The target is a predicted DNA-binding protein from Desulfobacula, possibly just one domain of it.

Target sequence: MDTATFIKVSRKALGLTQDQLSPLINKKRYNISFYESGKTTPPGDVVLKIIQLRFPELCLSDTHSKSEDNPKTGKKQTESPKMLVA

Starting binder sequence: MSEEEIKKLLKELEELLFVIIVAAKYIKKNRNNKKYLKKFKKIRKKMKARFKKELRILKALLNQ

In silico complex, binder last:
């Protein structure tokens, strides 16, 4: 199992074309084509973004707590709203 | 239908394993980038935990 296959499978699982994925990971379509063919090794930020798109609850696990309240200190990343809605 | 549940769990286990393997590769690639290293380690840990849980459910279905 290689990273190129992971990107292609993940894009197809999301139901996206390369053009549609492009703005979501801030990469041009030709970069995505190179990643999926194995011509270019994706950088870590691309892989993180794809995992985050595919498994959004996983990447926010530290902020995935039951509380998102804003105490008066304001150190609480007020926009981490990954809550358990189900 | 437990057969459909088994097929679904097998597919999810395969997908989780794929993420675990990719995260392990990027842990090695990002040894000198503590931000990405921490993020990939967290992903691998969480996906391993979910894999173990779903594997237990699969084993229970197979023993029914």
């Amino acid at each position: 199992m290689d990273t190129a296959t992971f990107i292609k499978v993940s894009r197809k699982a999301l139901g996206l074309t390369q053009d549609q994925l492009s703005p979501l990971i801030n990469k041009k379509r030709y970069n995505i084509s190179f990643y999926e063919s194995g011509k270019t090794t994706p950088p870590g930020d691309v892989v993180l973004k794809i995992i985050q798109l595919r498994f959004p609850e996983l990447c926010l696990s530290d902020t995935h707590s039951k509380s998102e309240d804003n105490p008066k200190t304001g150190k609480k990343q007020t926009e981490s709203p990954k809550m358990l809605v189900a | 239908m437990s057969e459909e549940e088994i097929k679904k769990l097998l597919k999810e286990l395969e997908e989780l394993l794929f993420v675990i393997i990719v995260a392990a590769k990027y842990i090695k690639k990002n040894r000198n980038n503590k931000k990405y290293l921490k993020k990939f380690k967290k992903i691998r840990k969480k996906m391993k935990a979910r894999f173990k849980k779903e594997l237990r459910i699969l084993k229970a279905l197979l023993n029914q």

Every structure and outcome described here comes from computation, and none has been confirmed by experiment.

## Trial 1: positions 22 and 50

When V22E and R50K are introduced, the predicted complex is far weaker than with the starting binder, our first reference. V22, on the binder's first helix, rests against the target's F6, while R50, on its second, forms a salt bridge with the target's E57. The variant cannot be placed with confidence. Burying a charge beside an aromatic ring is a plausible cause, but paired swaps cannot be judged separately.

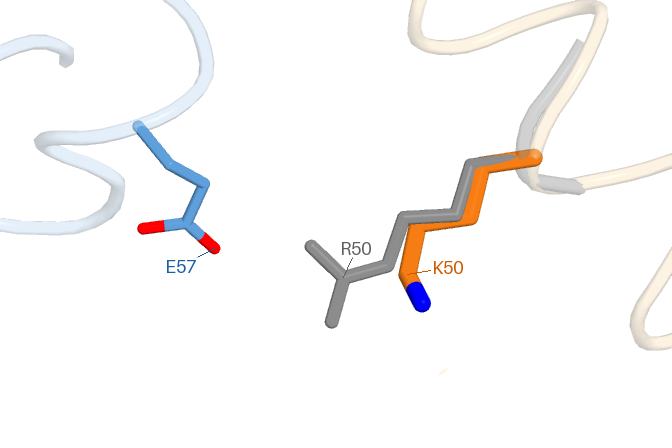
R50K near the target's E57, with the variant laid onto the earlier pose; close-ups show old side chains in gray, new ones in orange and target residues in blue. In every panel, a dashed line is a polar contact in that particular model; the text follows the consensus of the predictions, so the two can differ.

## Trial 2: positions 26 and 36

Y26L with Y36S is flagged for a large predicted loss of affinity. Y26, on the first helix, touches the target's T3, G44 and V47 and hydrogen-bonds to its P42 backbone. Y36, on the second, lies against the target's D45 and L48. Leucine only grazes L48, serine finds no lasting partner, and the binder repositions, suggesting that one or both rings help seat it.

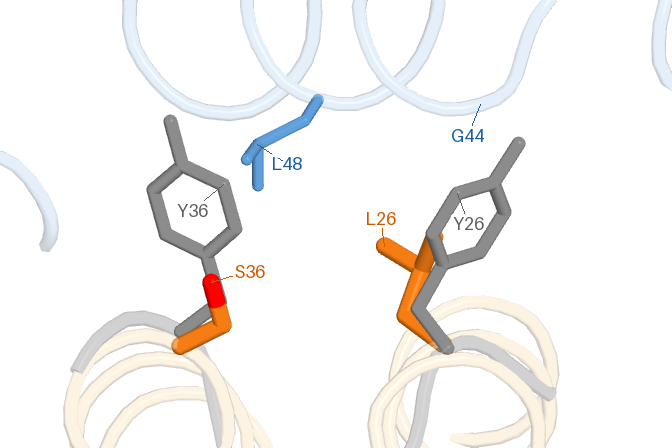
Y26L and Y36S by the target's G44 and L48, with the old binder laid onto the new pose.

## Trial 3: positions 19 and 50

Modeling suggests that, with V19G and R50L, the binder gains affinity. On the first helix, V19 meets the target's F6, I51 and F55, whereas glycine only brushes F6. L50 gives up the salt bridge and lies against the target's F55, E57 and L58. Leucine may suit this largely oily patch, and glycine may let the helix settle differently, though neither is tested alone. Both carry forward into the new reference.

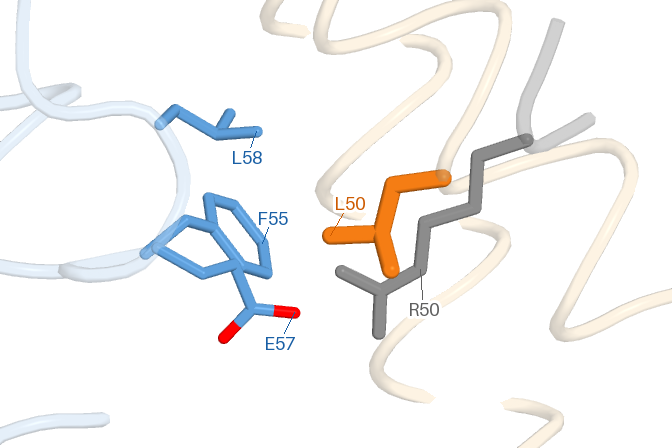
R50L beside the target's F55, E57 and L58.

## Trial 4: positions 26 and 36

The predicted effect of Y26Q with Y36A on binding is unfavorable. Glutamine loses the tyrosine's hydrogen bond and touches the target's T41 and P43 instead. Y36 in this reference hydrogen-bonds to the target's D45 backbone, while alanine hardly reaches D45 or L48. The binder moves, so a polar side chain at 26 apparently cannot hold the arrangement with both rings gone.

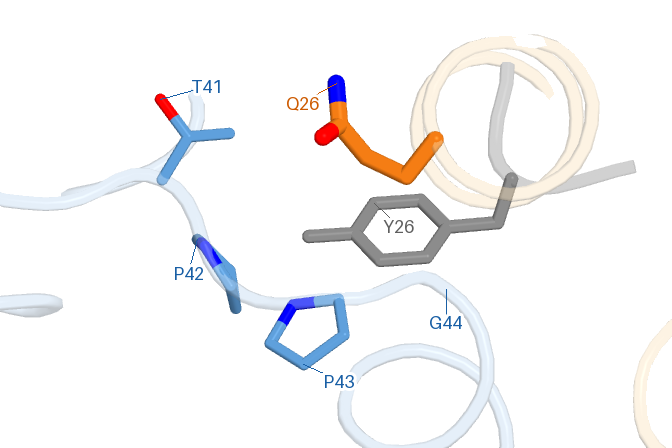
Y26Q near the target's T41, P42, P43 and G44, with the old binder laid onto the new pose.

## Trial 5: position 12

With E12V, the predicted complex is about as tight as before. Both glutamate and valine at this first-helix position only skim the target's R54 and F55. The binder shifts, but there seems to be little contact here to lose, and the reference stays.

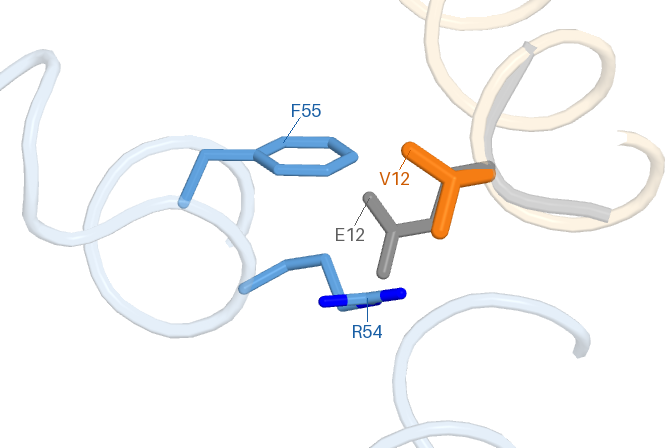
E12V near the target's R54 and F55.

## Trial 6: position 26

Y26L alone draws a flag for a large predicted drop in affinity. Of the tyrosine's partners on the target, leucine keeps only V47, losing T3, G44 and the hydrogen bond to P42. The binder's Y36 also loses its hydrogen bond. Hydrophobicity is evidently insufficient here: tyrosine probably fits because its flat ring carries a hydroxyl out to the target's backbone.

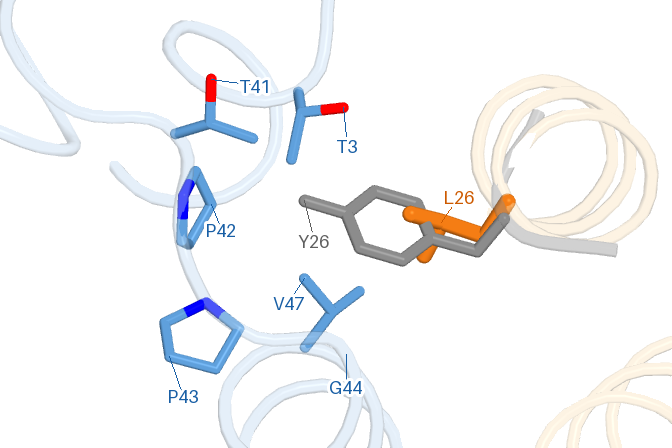
Y26L among the target's T3, P42, G44 and V47.

## Trial 7: position 46

Modeling suggests that the binder loses much of its affinity upon K46L. K46, on the second helix, leans on the target's L58, and leucine adds the target's I51. However, the binder rearranges, parting its V22 from the target's F6 and breaking the Y26 hydrogen bond. One new hydrophobic contact may come at the price of better ones elsewhere.

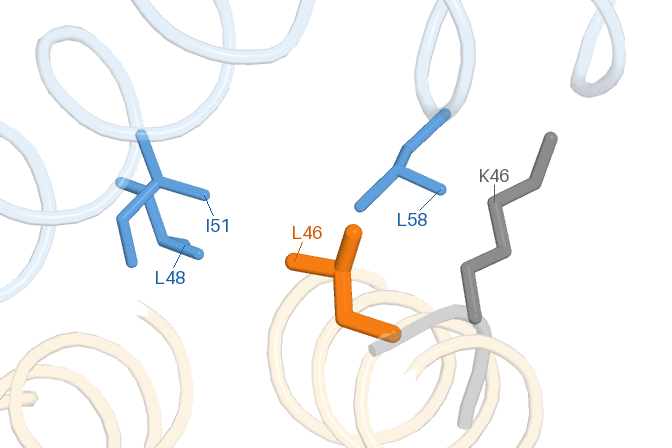
K46L by the target's L48, I51 and L58, with the old binder laid onto the new pose.

## Trial 8: positions 43 and 50

For I43T with L50F, the expected effect on binding is strongly unfavorable. I43, on the second helix, nestles among the target's L48, I51, Q52 and L60, and L50 covers the F55 patch. No reliable arrangement emerges for the variant. Threonine may be too small and polar for its site, phenylalanine too bulky, or both.

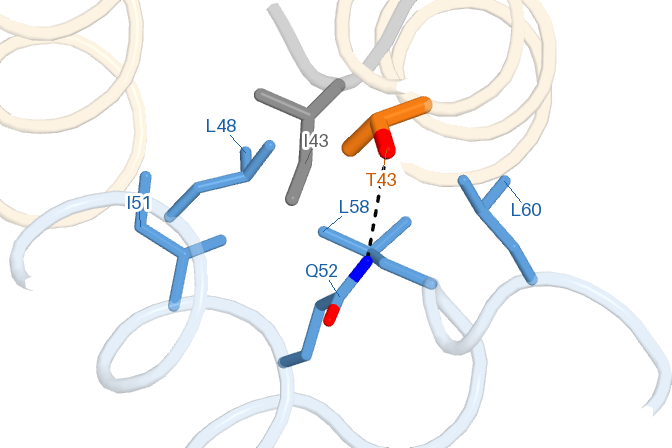
I43T among the target's L48, I51, Q52, L58 and L60.

## Trial 9: positions 16 and 50

When L16M and L50Y go in, the modeled complex is much weaker. Both leucines, one from each helix, touch the target's F55, and the variant's placement is too uncertain to read contacts. This second aromatic at 50 hints at limited room, although methionine could also contribute.

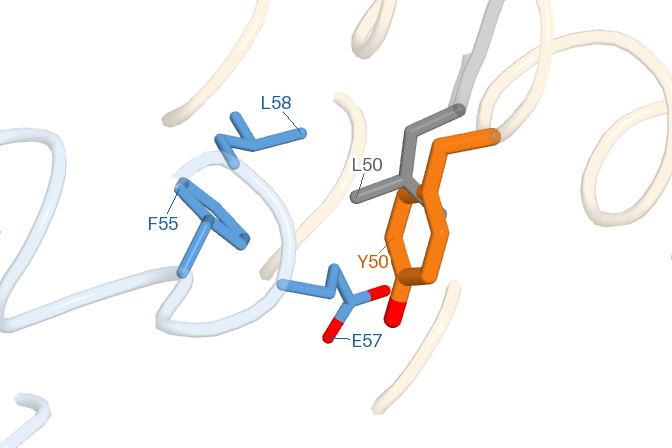
L50Y near the target's F55, E57 and L58, with the variant laid onto the earlier pose.

## Trial 10: positions 26 and 42

The flag on Y26W with K42A is a large predicted affinity loss. Tryptophan is bigger than tyrosine and lacks the hydroxyl, so it may fit poorly beside the target's P42. Alanine removes most of a second-helix side chain that touches the target's L60. Without a dependable structure for the variant, both explanations remain guesses.

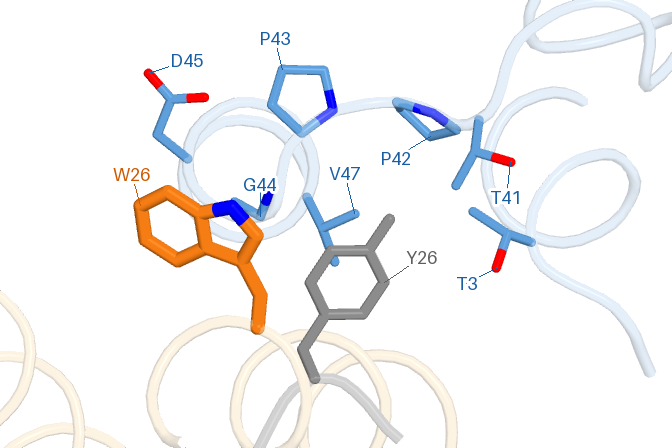
Y26W near the target's T3, P42, G44 and V47.

## Trial 11: position 15

Modeling points to a gain in affinity upon E15D. On the first helix, E15 touches the target's V9 and forms a salt bridge with its R54. Aspartate keeps the bridge and trades V9 for close contact with R54 and F55, while the binder's E12 gains its own bridge to R54. The shorter acid seems to let both carboxylates share the arginine. This variant becomes the reference.

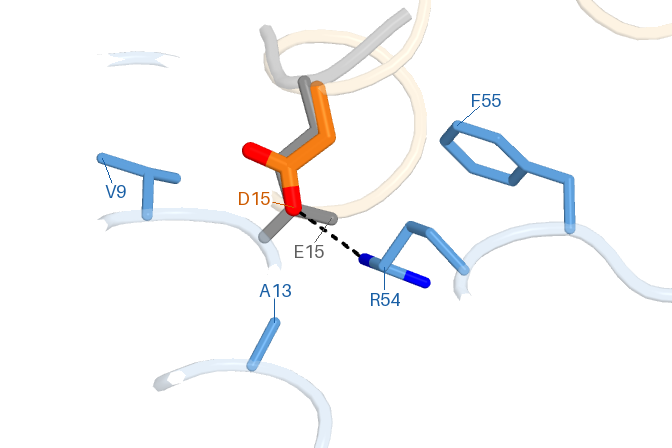
E15D beside the target's V9, A13, R54 and F55.

## Trial 12: positions 26 and 40

Y26E with F40L has a strongly unfavorable predicted effect on binding. Y26 and the second helix's F40 together cover the target's G44 and V47, with F40 also reaching L48. Glutamate touches only the target's T41, leucine scarcely meets L48, and the binder slides. Glycine leaves backbone exposed, which likely suits flat rings better than these replacements.

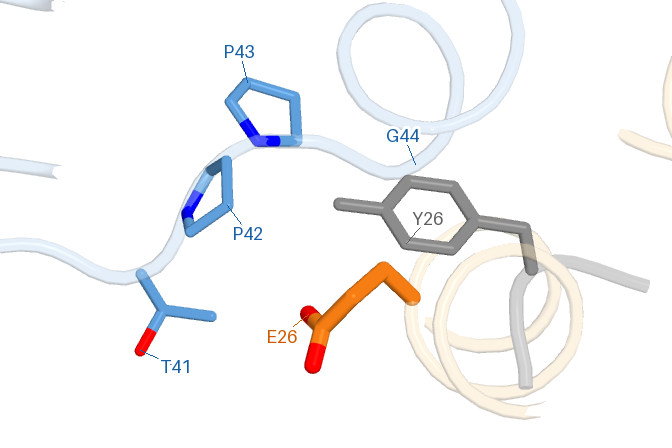
Y26E by the target's T41, P42, P43 and G44, with the old binder laid onto the new pose.

## Trial 13: positions 15 and 42

Once D15Y and K42V are introduced, the predicted complex is far weaker. Tyrosine spreads across the target's V9, A13, R54 and F55 but cannot form the salt bridge. Valine keeps the lysine's contact with the target's L60. The lost charge pairing is the likelier cause, though it is not isolated.

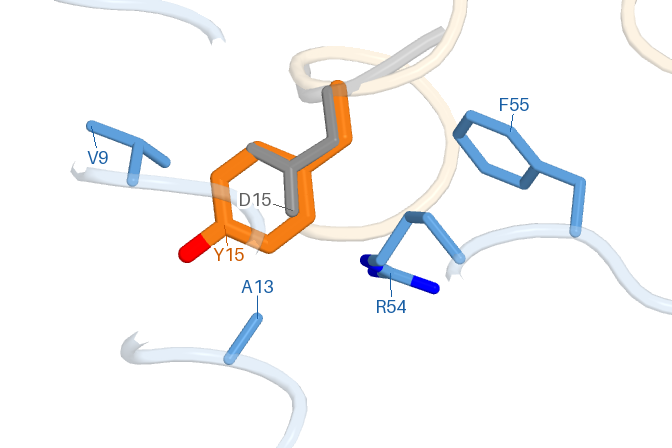
D15Y against the target's V9, A13, R54 and F55.

## Trial 14: positions 39 and 50

K39F with L50F is flagged for a steep fall in computed affinity. On the second helix, K39 lies along the target's L48 and L60, and L50 meets its F55 and L58. The variant has no trustworthy placement. Rigid rings may crowd both sites, but the aromatic at 50 again comes with a second swap.

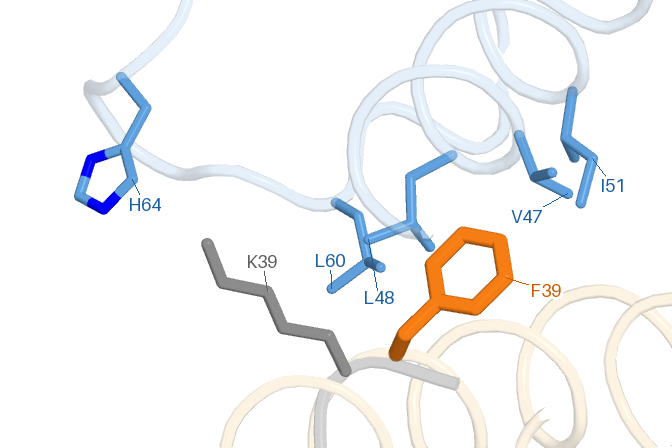
K39F near the target's L48, I51 and L60, with the variant laid onto the earlier pose.

## Trial 15: positions 18 and 40

Modeling indicates that the binder loses a great deal of affinity with F18V and F40N. F18, on the first helix, covers the target's M1, T5 and F6, while F40 covers its G44, V47 and L48. The variant's position is unresolved. Smaller side chains, one of them polar, would plausibly leave these surfaces poorly covered.

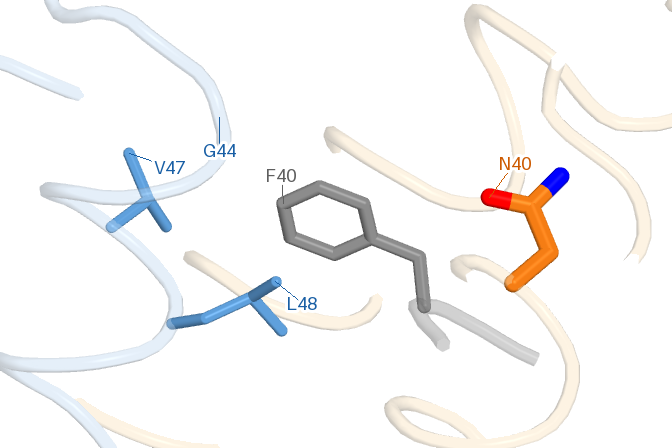
F40N near the target's G44, V47 and L48, with the variant laid onto the earlier pose.

## Trial 16: position 26

The computed effect of Y26A on binding is unfavorable. Alanine keeps no stable contact with the target, forfeiting both the ring's packing and the hydrogen bond to P42. This supports a specific role for tyrosine. The contacts do not explain why the loss is milder than with leucine, which was compared with an earlier reference.

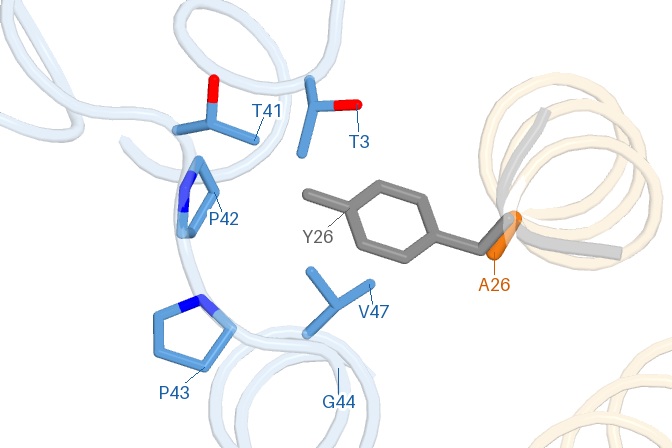
Y26A near the target's T3, P42, G44 and V47.

## Trial 17: position 42

With K42R in place, the predicted complex is essentially unchanged. Arginine touches the target's L60 just as lysine does, so either long, positive side chain seems to serve. The reference keeps lysine.

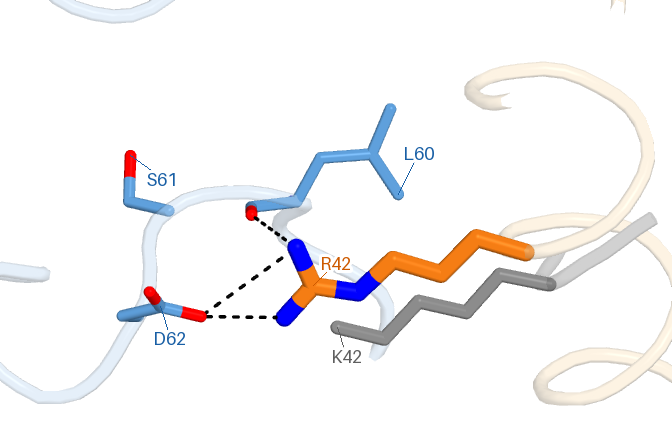
K42R beside the target's L60, S61 and D62.

## Trial 18: positions 22 and 36

V22I with Y36L is flagged for a predicted gain in affinity. Isoleucine keeps valine's contacts with the target's T3 and F6 and adds D2. Leucine retains only the target's G44, giving up D45, L48 and the hydrogen bond, while the binder's I43 gains the target's L58. Fuller packing at 22 may be responsible, but the credit belongs to the pair, and both swaps are kept.

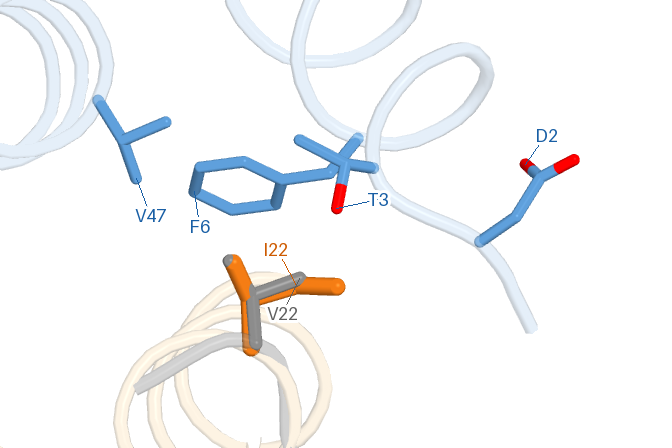
V22I among the target's D2, T3, F6 and V47.

## What the predictions favor

The trial 18 design is the best overall. It carries E15D, V19G, V22I, Y36L and R50L, and its confidently modeled interface is predicted to bind far better than the starting one.

Final binder sequence: MSEEEIKKLLKELEDLLFGIIIAAKYIKKNRNNKKLLKKFKKIRKKMKALFKKELRILKALLNQ

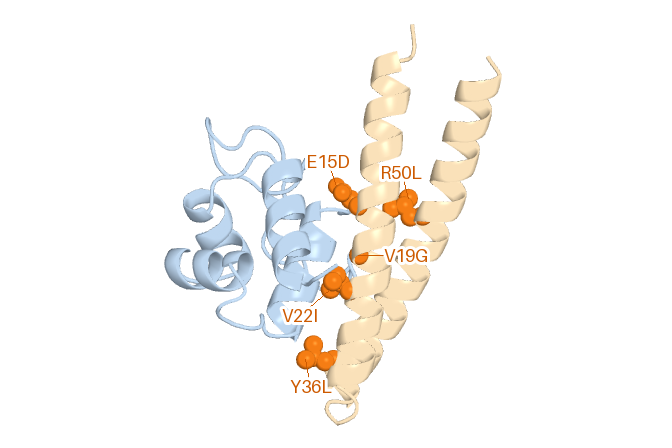
The final complex, with the target in pale blue, the binder in pale orange and side chains that differ from the start as orange spheres.

On the binder's first helix, the predictions favor tyrosine at 26, reaching the target's P42 backbone, and aspartate at 15, sharing the target's R54 with E12. Single swaps support both choices. Paired swaps more tentatively favor phenylalanine at 18 and a branched hydrophobic residue at 22 against the target's F6, with glycine accepted at 19.

On the second helix, they favor F40 over the target's G44 and V47, I43 among its L48 and I51, and leucine at 50 beside its L58, again on paired evidence. Lysine is preferred to leucine at 46, position 42 accepts lysine or arginine, and 36 can do without tyrosine. The binder's E54 remains close to the target's like-charged E57, a possible repulsion left untested.

The predictions argue against replacing Y26 and, less directly, against a charge at 22, an aromatic at 15 or 50, and small polar residues at 40 or 43. Above all, they favor side chains that preserve the binder's seating and its key polar contacts over those that merely touch more of the target.